The target is a Rieske domain-containing protein from Cytophagales. Its binding site combines a short helix, an exposed strand edge and the loops around them, and the binder is a 123-residue nanobody. All structures and binding outcomes here are computed, not measured in the lab.

Target sequence: MKTFTLGQSREQVMALIPDRGIKLVQLGTVKICVSRLGNEFFAFETLCPHQKTPLHQGQVTGLAEVICPLHHFRFDLHTGQVRSGNCAELKVYKNLLCEEGLQIFI

Starting nanobody: QVQLQESGGGLVQPGGSLRLSCAASGFTFSSENMYWVRQAPEKGLEWVSTIRYDGSRTYYKDSVKGRFTVSRDNAKNTLYLQMNSLKPEDAAQYYCAKPDGDYINYGNPYGSRGQGTQVTVSS

A model of the two together, with the target as the first chain:
Amino acid sequence: MKTFTLGQSREQVMALIPDRGIKLVQLGTVKICVSRLGNEFFAFETLCPHQKTPLHQGQVTGLAEVICPLHHFRFDLHTGQVRSGNCAELKVYKNLLCEEGLQIFI
Amino acid sequence: QVQLQESGGGLVQPGGSLRLSCAASGFTFSSENMYWVRQAPEKGLEWVSTIRYDGSRTYYKDSVKGRFTVSRDNAKNTLYLQMNSLKPEDAAQYYCAKPDGDYINYGNPYGSRGQGTQVTVSS
Repeated sequence: MKTFTLGQSREQVMALIPDRGIKLVQLGTVKICVSRLGNEFFAFETLCPHQKTPLHQGQVTGLAEVICPLHHFRFDLHTGQVRSGNCAELKVYKNLLCEEGLQIFI
Repeated sequence: QVQLQESGGGLVQPGGSLRLSCAASGFTFSSENMYWVRQAPEKGLEWVSTIRYDGSRTYYKDSVKGRFTVSRDNAKNTLYLQMNSLKPEDAAQYYCAKPDGDYINYGNPYGSRGQGTQVTVSS
């Protein structure tokens, strides 16, 4: 398990990841998606489990879901469970917002 | 091609003021959030301020709040940083930076930057 701290403060990382935005984040040799809903952050794999569509091109809902842009499958951002669609669960990563930034555990 | 040109740096005494400018071209400036970052010799890149694409929100590193003001003029494609009550710890090369769309590199999360402008604060 590797830990990364994105940003340099709580306020800075909130500005870096816009509300309901999805960013494609390069962490060394690994890429992940990072999104935010209000004060809560989510980290998850980059490709939709269904047909490997890049999820940073999708949408985040107010119910903490990511919607794949291809077939509009919906995944719970807390658990990765499929809320709409028929495919494998989305891999999600733990994170913790600290004074120093967003810690991401992969 | 993205071009960012910082200017307005110089030598000031503690308590002094400077106004930095960043001229932007090669992209739709009014669609991009913009950053000010700084780097002192042999130190890492330090975030200073962020301004939303429409100027409606500004964000500051705690140590500069109340002393620095970021602003933008989207009609002139120009970003500004007004720095008041300057301290020796503010001495650095200052850069404006443009995000790389939805992509963030952990080692350089602020995207493309210009050549920078030097701010020196001497007692």

Numbering runs sequentially along each chain rather than following an antibody scheme. In the starting model, the nanobody's third binding loop, CDR3, lies along the target strand, where binder Asp102, Ile104 and Tyr106 form backbone hydrogen bonds with target Leu24 and Gln26. Binder Trp47, Thr50, Tyr59 and Pro109 rest against the helix. Each candidate is built from and compared with the working design, meaning the best one so far.

The first candidate is R57S+Y103F+G111A, and the predicted call is much weaker binding. Binder Tyr103 normally lies against target Leu24 and Gln26, while the other two positions have no lasting contact. The candidate cannot be placed reliably on the target, so the lost tyrosine hydroxyl is only one possible cause.

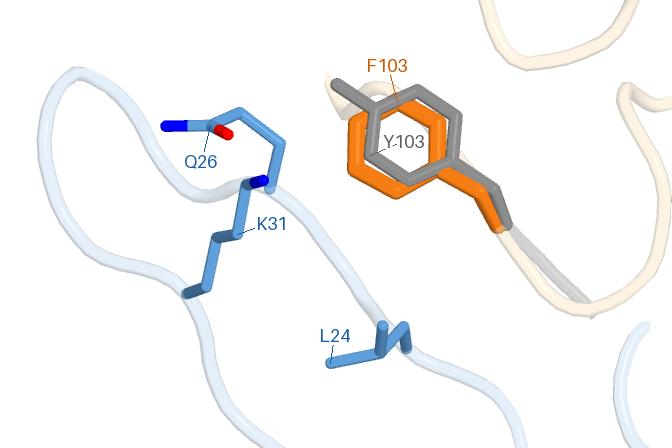
Y103F, with the old side chain in gray, the new one in orange, and target Leu24, Gln26 and Lys31 in blue. The close-ups each come from a single predicted structure, whose polar contacts are dashed; a bond that most other predictions lack is treated as absent in the text.

With I104L+Y106E+N108D, predicted binding deteriorates sharply versus the working design. Beforehand, binder Ile104 nestles among target Leu16, Lys23 and Val25, binder Tyr106 covers target Phe4, Thr5, Leu6 and Leu27, and binder Asn108 has no steady partner. Afterward, no convincing complex forms. Disturbing both packing sites may be too much, but no single change can be blamed.

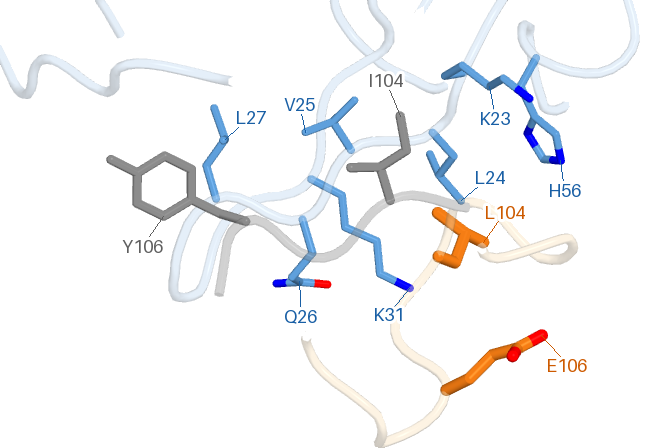
I104L+Y106E laid onto the earlier design's pose, along target Lys23 to Leu27.

Following P109I, the complex is predicted to be more stable. Proline at this CDR3 position leans on target Leu16, whereas isoleucine lightly brushes target Leu6, Gly7, Gln12 and Leu16. Its wider hydrophobic reach may help, as may freeing the backbone from proline's ring. The change joins the working design.

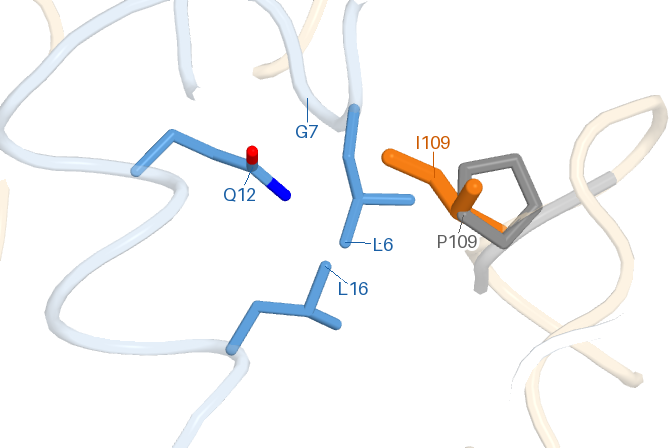
P109I beside target Leu6, Gly7, Gln12 and Leu16.

According to the structural model, E32D+N33D+Y106E greatly increases binding. In CDR1, position 32 stays out of contact, and the faint touch at 33 moves from target Ala15 to Pro18. Binder Glu106 gives up the tyrosine's contacts with target Phe4, Thr5 and Leu6, but keeps those with Gln26 and Leu27 and hydrogen-bonds to the backbone of target Gly28.

Elsewhere, binder Arg52 engages target Ala15, binder Trp47 meets target Glu11, and binder Asp62 no longer sits near that glutamate's like charge. The gain could therefore reflect better seating on the helix as much as any one side chain. All three changes are carried forward.

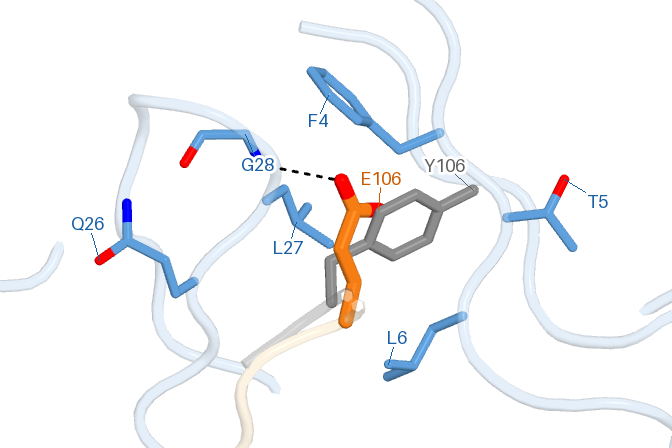
Y106E among target Phe4 to Leu6 and Gln26 to Gly28.

E106R probably makes no real difference to predicted binding. Arginine trades the bond to target Gly28 for one to the Thr5 backbone and reaches target Phe4, while retaining the Gln26 pairing and Leu27 packing. Since opposite charges fare alike, those shared contacts seem to matter more than charge. The working design keeps Glu106.

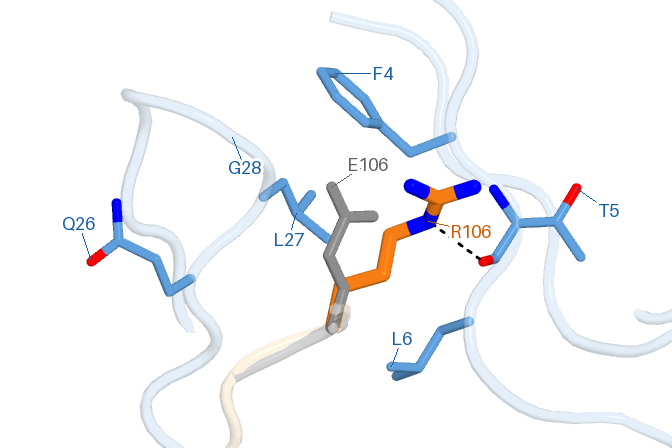
E106R with target Phe4, Thr5, Gln26, Leu27 and Gly28.

For R52F+Y110H, computed binding goes down steeply. Arg52, in CDR2, hydrogen-bonds to the backbone of target Met14 and Ala15, and binder Tyr110 bonds to target Gln8. Phenylalanine has no side-chain donor to replace arginine's, which plausibly outweighs any relief from the nearby positive charge of target Arg36. With no dependable placement for the candidate, that remains an inference.

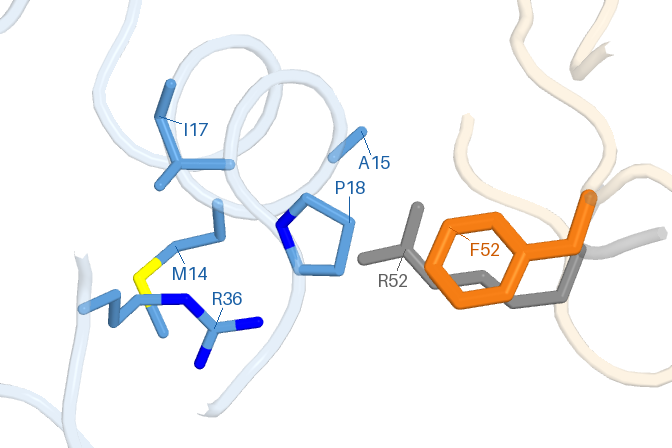
R52F near target Met14, Ala15, Pro18 and Arg36.

Next is G101A+D102R+I109T, and the predicted call is greatly reduced binding. Binder Asp102 forms a salt bridge with target Lys23, so arginine would swap attraction for repulsion. The other changes add bulk near that lysine and put a polar group near target Leu6 and Leu16. Any of these could contribute, and the model settles on no clear arrangement.

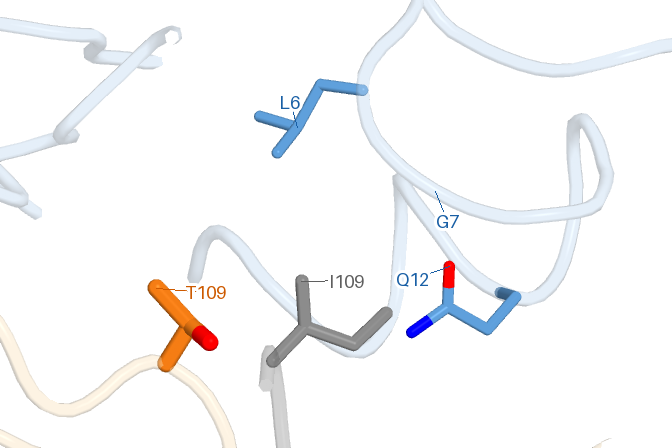
I109T laid onto the earlier design's pose, near target Leu6, Gly7 and Gln12.

With G101D+I104F+I109T, modelled binding falls far below the working design's. There is again no trustworthy complex to inspect. Phenylalanine may be too bulky for the space binder Ile104 fills among target Leu16, Lys23 and Val25, although losing a flexible glycine or making binder position 109 polar could also hurt.

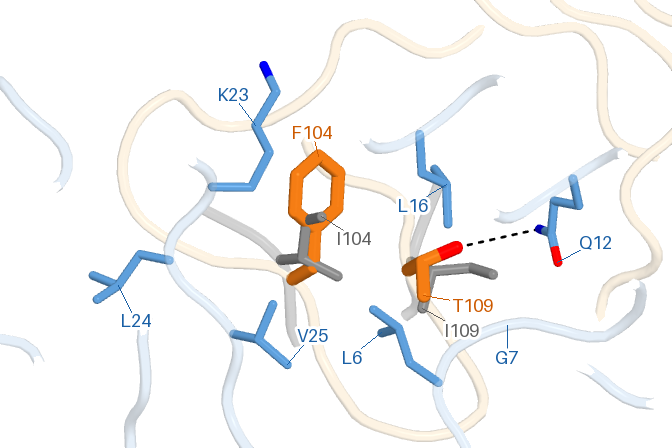
I104F+I109T with target Leu6, Gln12, Leu16, Lys23 and Val25.

Following P99L+G107D, the complex is expected to be more stable. In CDR3, Leu99 reaches target Leu16, which the proline did not, while Asp107, like the glycine before it, finds no regular partner. Binder Tyr35 and Ile109 also close in on that leucine, and binder Glu106 meets target Leu6. Hydrogen bonds to target Gln8 and Gly28 disappear, suggesting that better hydrophobic burial more than pays for them. Both changes enter the working design.

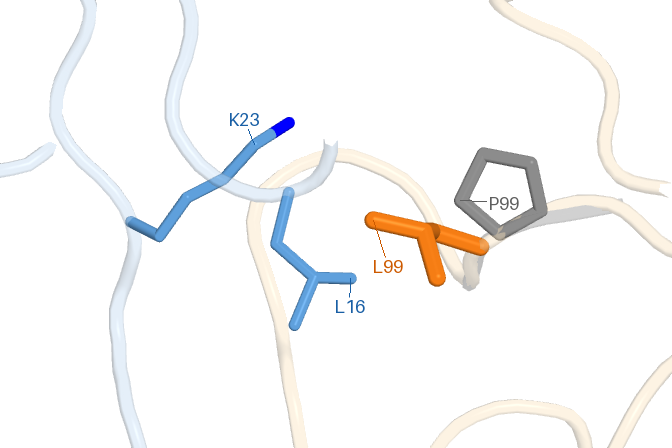
P99L beside target Leu16 and Lys23.

According to the model, Y103S+I104T greatly decreases binding. These neighboring binder residues cover target Lys23 through Gln26, with the isoleucine also touching target Leu16. Smaller, polar replacements would probably leave much of that surface uncovered, though the candidate's position is too uncertain to confirm it.

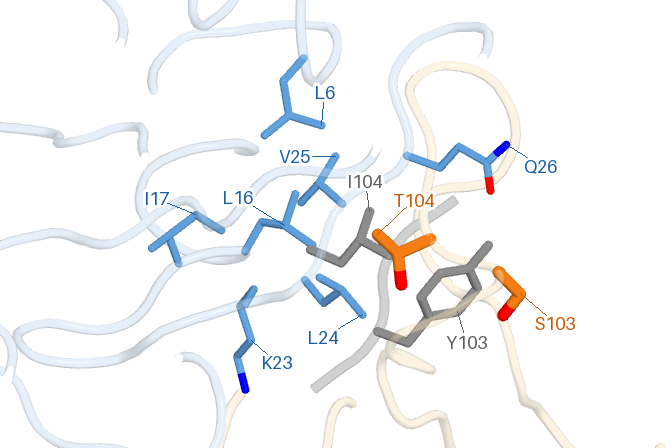
Y103S+I104T against target Leu16 and Lys23 to Gln26.

N105T probably impairs binding, going by the prediction. Both residues at this CDR3 position rest against target Gln26. Binder Glu106 loses touch with target Leu6, while binder Trp47 regains a backbone hydrogen bond to target Gln8. These small shifts do not clearly explain the decline.

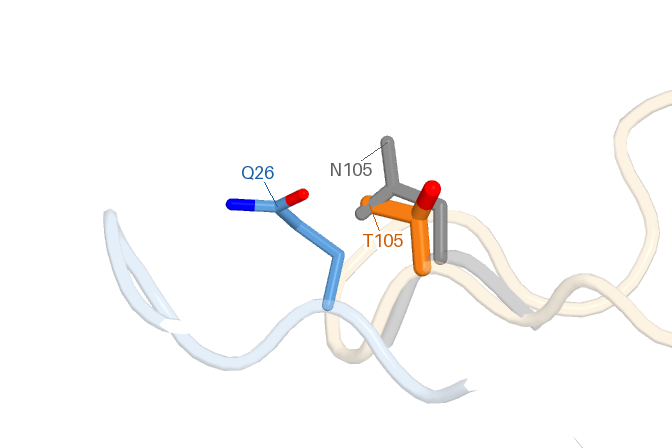
N105T next to target Gln26.

For Y59N, predicted binding goes down sharply. The CDR2 tyrosine spans target Glu11, Met14 and Ala15, whereas asparagine reaches only Ala15. Binder Arg52 also loses its hydrogen bonds to the helix, and binder Arg57 ends up near the like charge of target Arg36. This lone change suggests that the ring both covers the helix and helps position its neighbors.

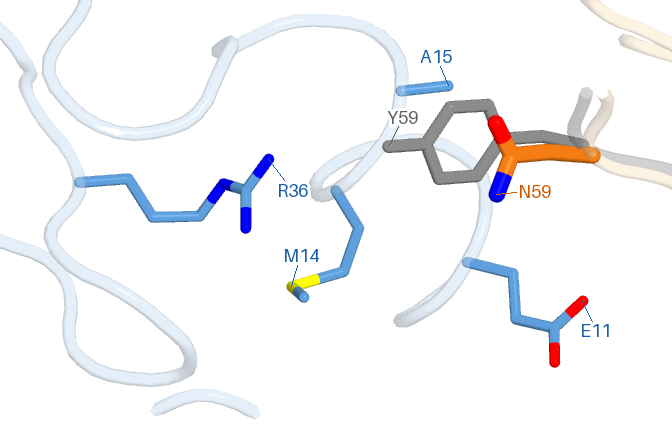
Y59N with target Glu11, Met14, Ala15 and Arg36.

On L99D+Y103W+N105H, the predicted call is a large loss of binding. Binder Asp99 abandons target Leu16 for a salt bridge with target Lys23, while binder Asp102 loses its own bridge and binder Tyr35 leaves the leucine. Binder Trp103 extends to target Val25 and Lys31, and binder His105 stays against target Gln26. The extra strand contacts apparently cannot offset a broken hydrophobic cluster.

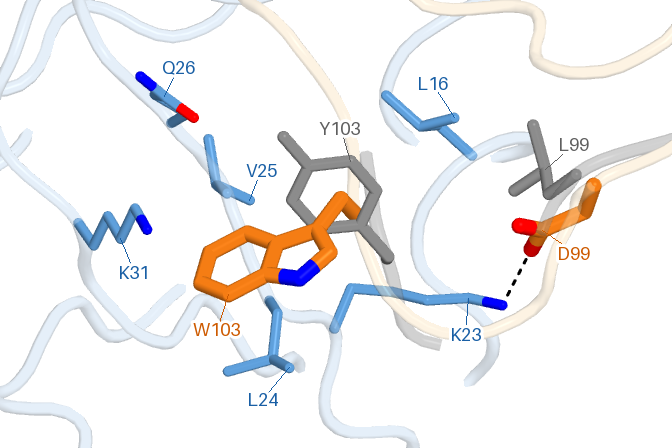
L99D+Y103W near target Leu16, Lys23 to Gln26, and Lys31.

With R52A+I104P+E106G, computed binding deteriorates severely, and no credible complex emerges. Alanine cannot supply arginine's bonds to the helix, proline lacks the backbone NH used in strand pairing, and glycine has no side chain to lay against target Leu6 and Leu27. Each is a plausible cause.

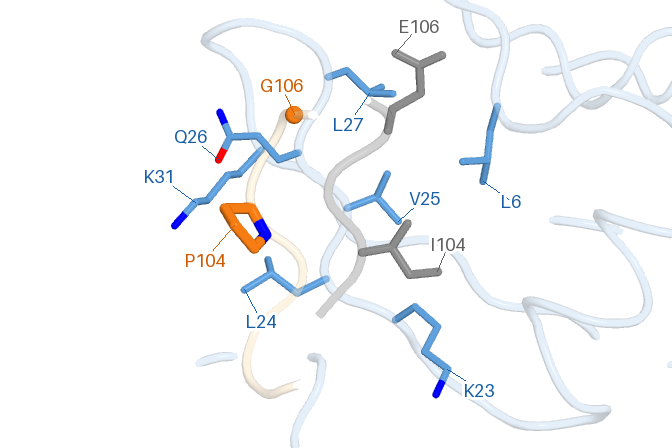
I104P+E106G laid onto the earlier design's pose, beside target Leu6 and Lys23 to Leu27.

Following Y59F+D102M+Y103F, the modelled complex is far less stable. Binder Phe59 keeps the tyrosine's helix contacts, but binder Met102 loses both the salt bridge to target Lys23 and the backbone bond to target Leu24, merely resting against the latter. Binder Phe103 only grazes the strand, and binder Ile104 and Asn105 shed contacts too. The damage seems to center on CDR3 loosening from the strand.

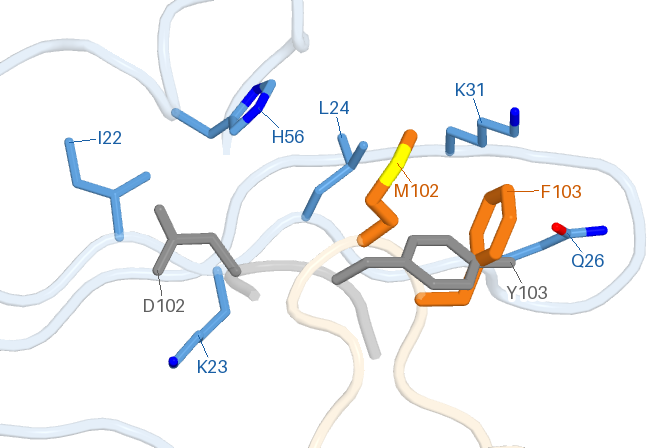
D102M+Y103F with target Ile22, Lys23, Leu24 and Gln26.

According to the model, D102N+E106P+I109P strongly decreases binding. Binder Asn102 keeps its backbone pairing but offers target Lys23 a hydrogen bond in place of a salt bridge. Binder Pro106 loses the backbone bond to target Gln26 and the packing against Leu6 and Leu27. Binder Pro109 still meets target Leu16, though binder Leu99 no longer does. Lost charge pairing and a constrained loop may both contribute.

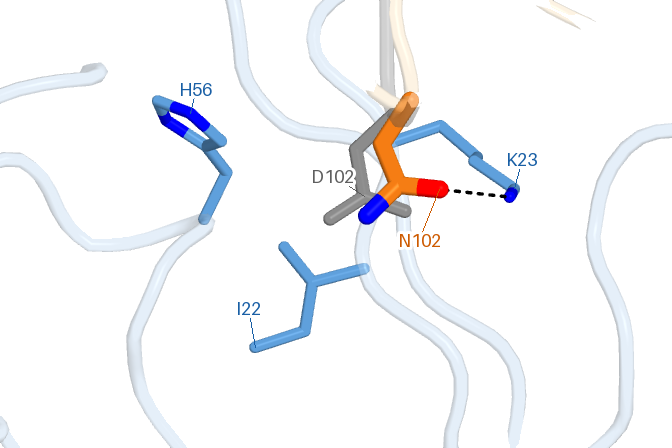
D102N beside target Ile22, Lys23 and His56.

The best design overall carries E32D+N33D+P99L+Y106E+G107D+P109I. It is predicted to bind far better than the starting nanobody, with a confidently modelled interface.

Final sequence: QVQLQESGGGLVQPGGSLRLSCAASGFTFSSDDMYWVRQAPEKGLEWVSTIRYDGSRTYYKDSVKGRFTVSRDNAKNTLYLQMNSLKPEDAAQYYCAKLDGDYINEDNIYGSRGQGTQVTVSS

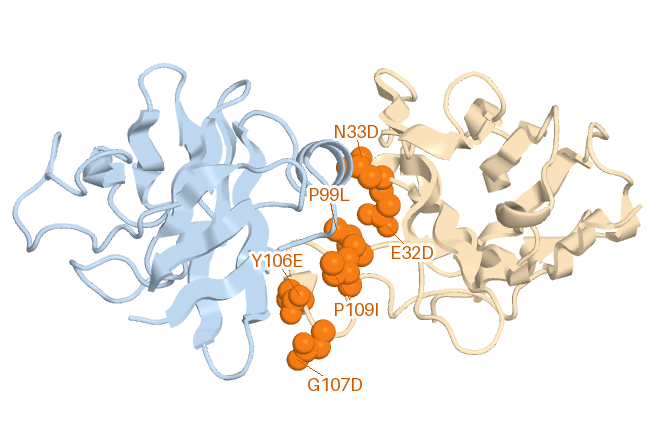
The final complex, with the target in pale blue, the binder in pale orange and the changed side chains as orange spheres.

Against this target, the predictions favor a CDR3 whose positions 102, 104 and 106 pair with the backbone of target Leu24 and Gln26. The best arrangement has binder Asp102 facing target Lys23, binder Tyr103 and Asn105 covering the strand, and binder Ile104 tucked between strand and helix. Binder position 106 accepts a long side chain of either charge. Around target Leu16, the predictions favor hydrophobic cover from binder Tyr35, Leu99 and Ile109. Along the rest of the helix, they favor an aromatic ring at binder position 59 and hydrogen bonds from binder Arg52, supported by binder Trp47 and Thr50.

The clearest things to avoid, each tested alone, are asparagine at binder position 59 and threonine at 105, while proline at 109 fares worse than isoleucine. Combined changes argue more tentatively against removing the binder's Arg52 or Asp102, putting a charge at 99, replacing Tyr103 or Ile104, or introducing proline where CDR3 pairs with the target strand.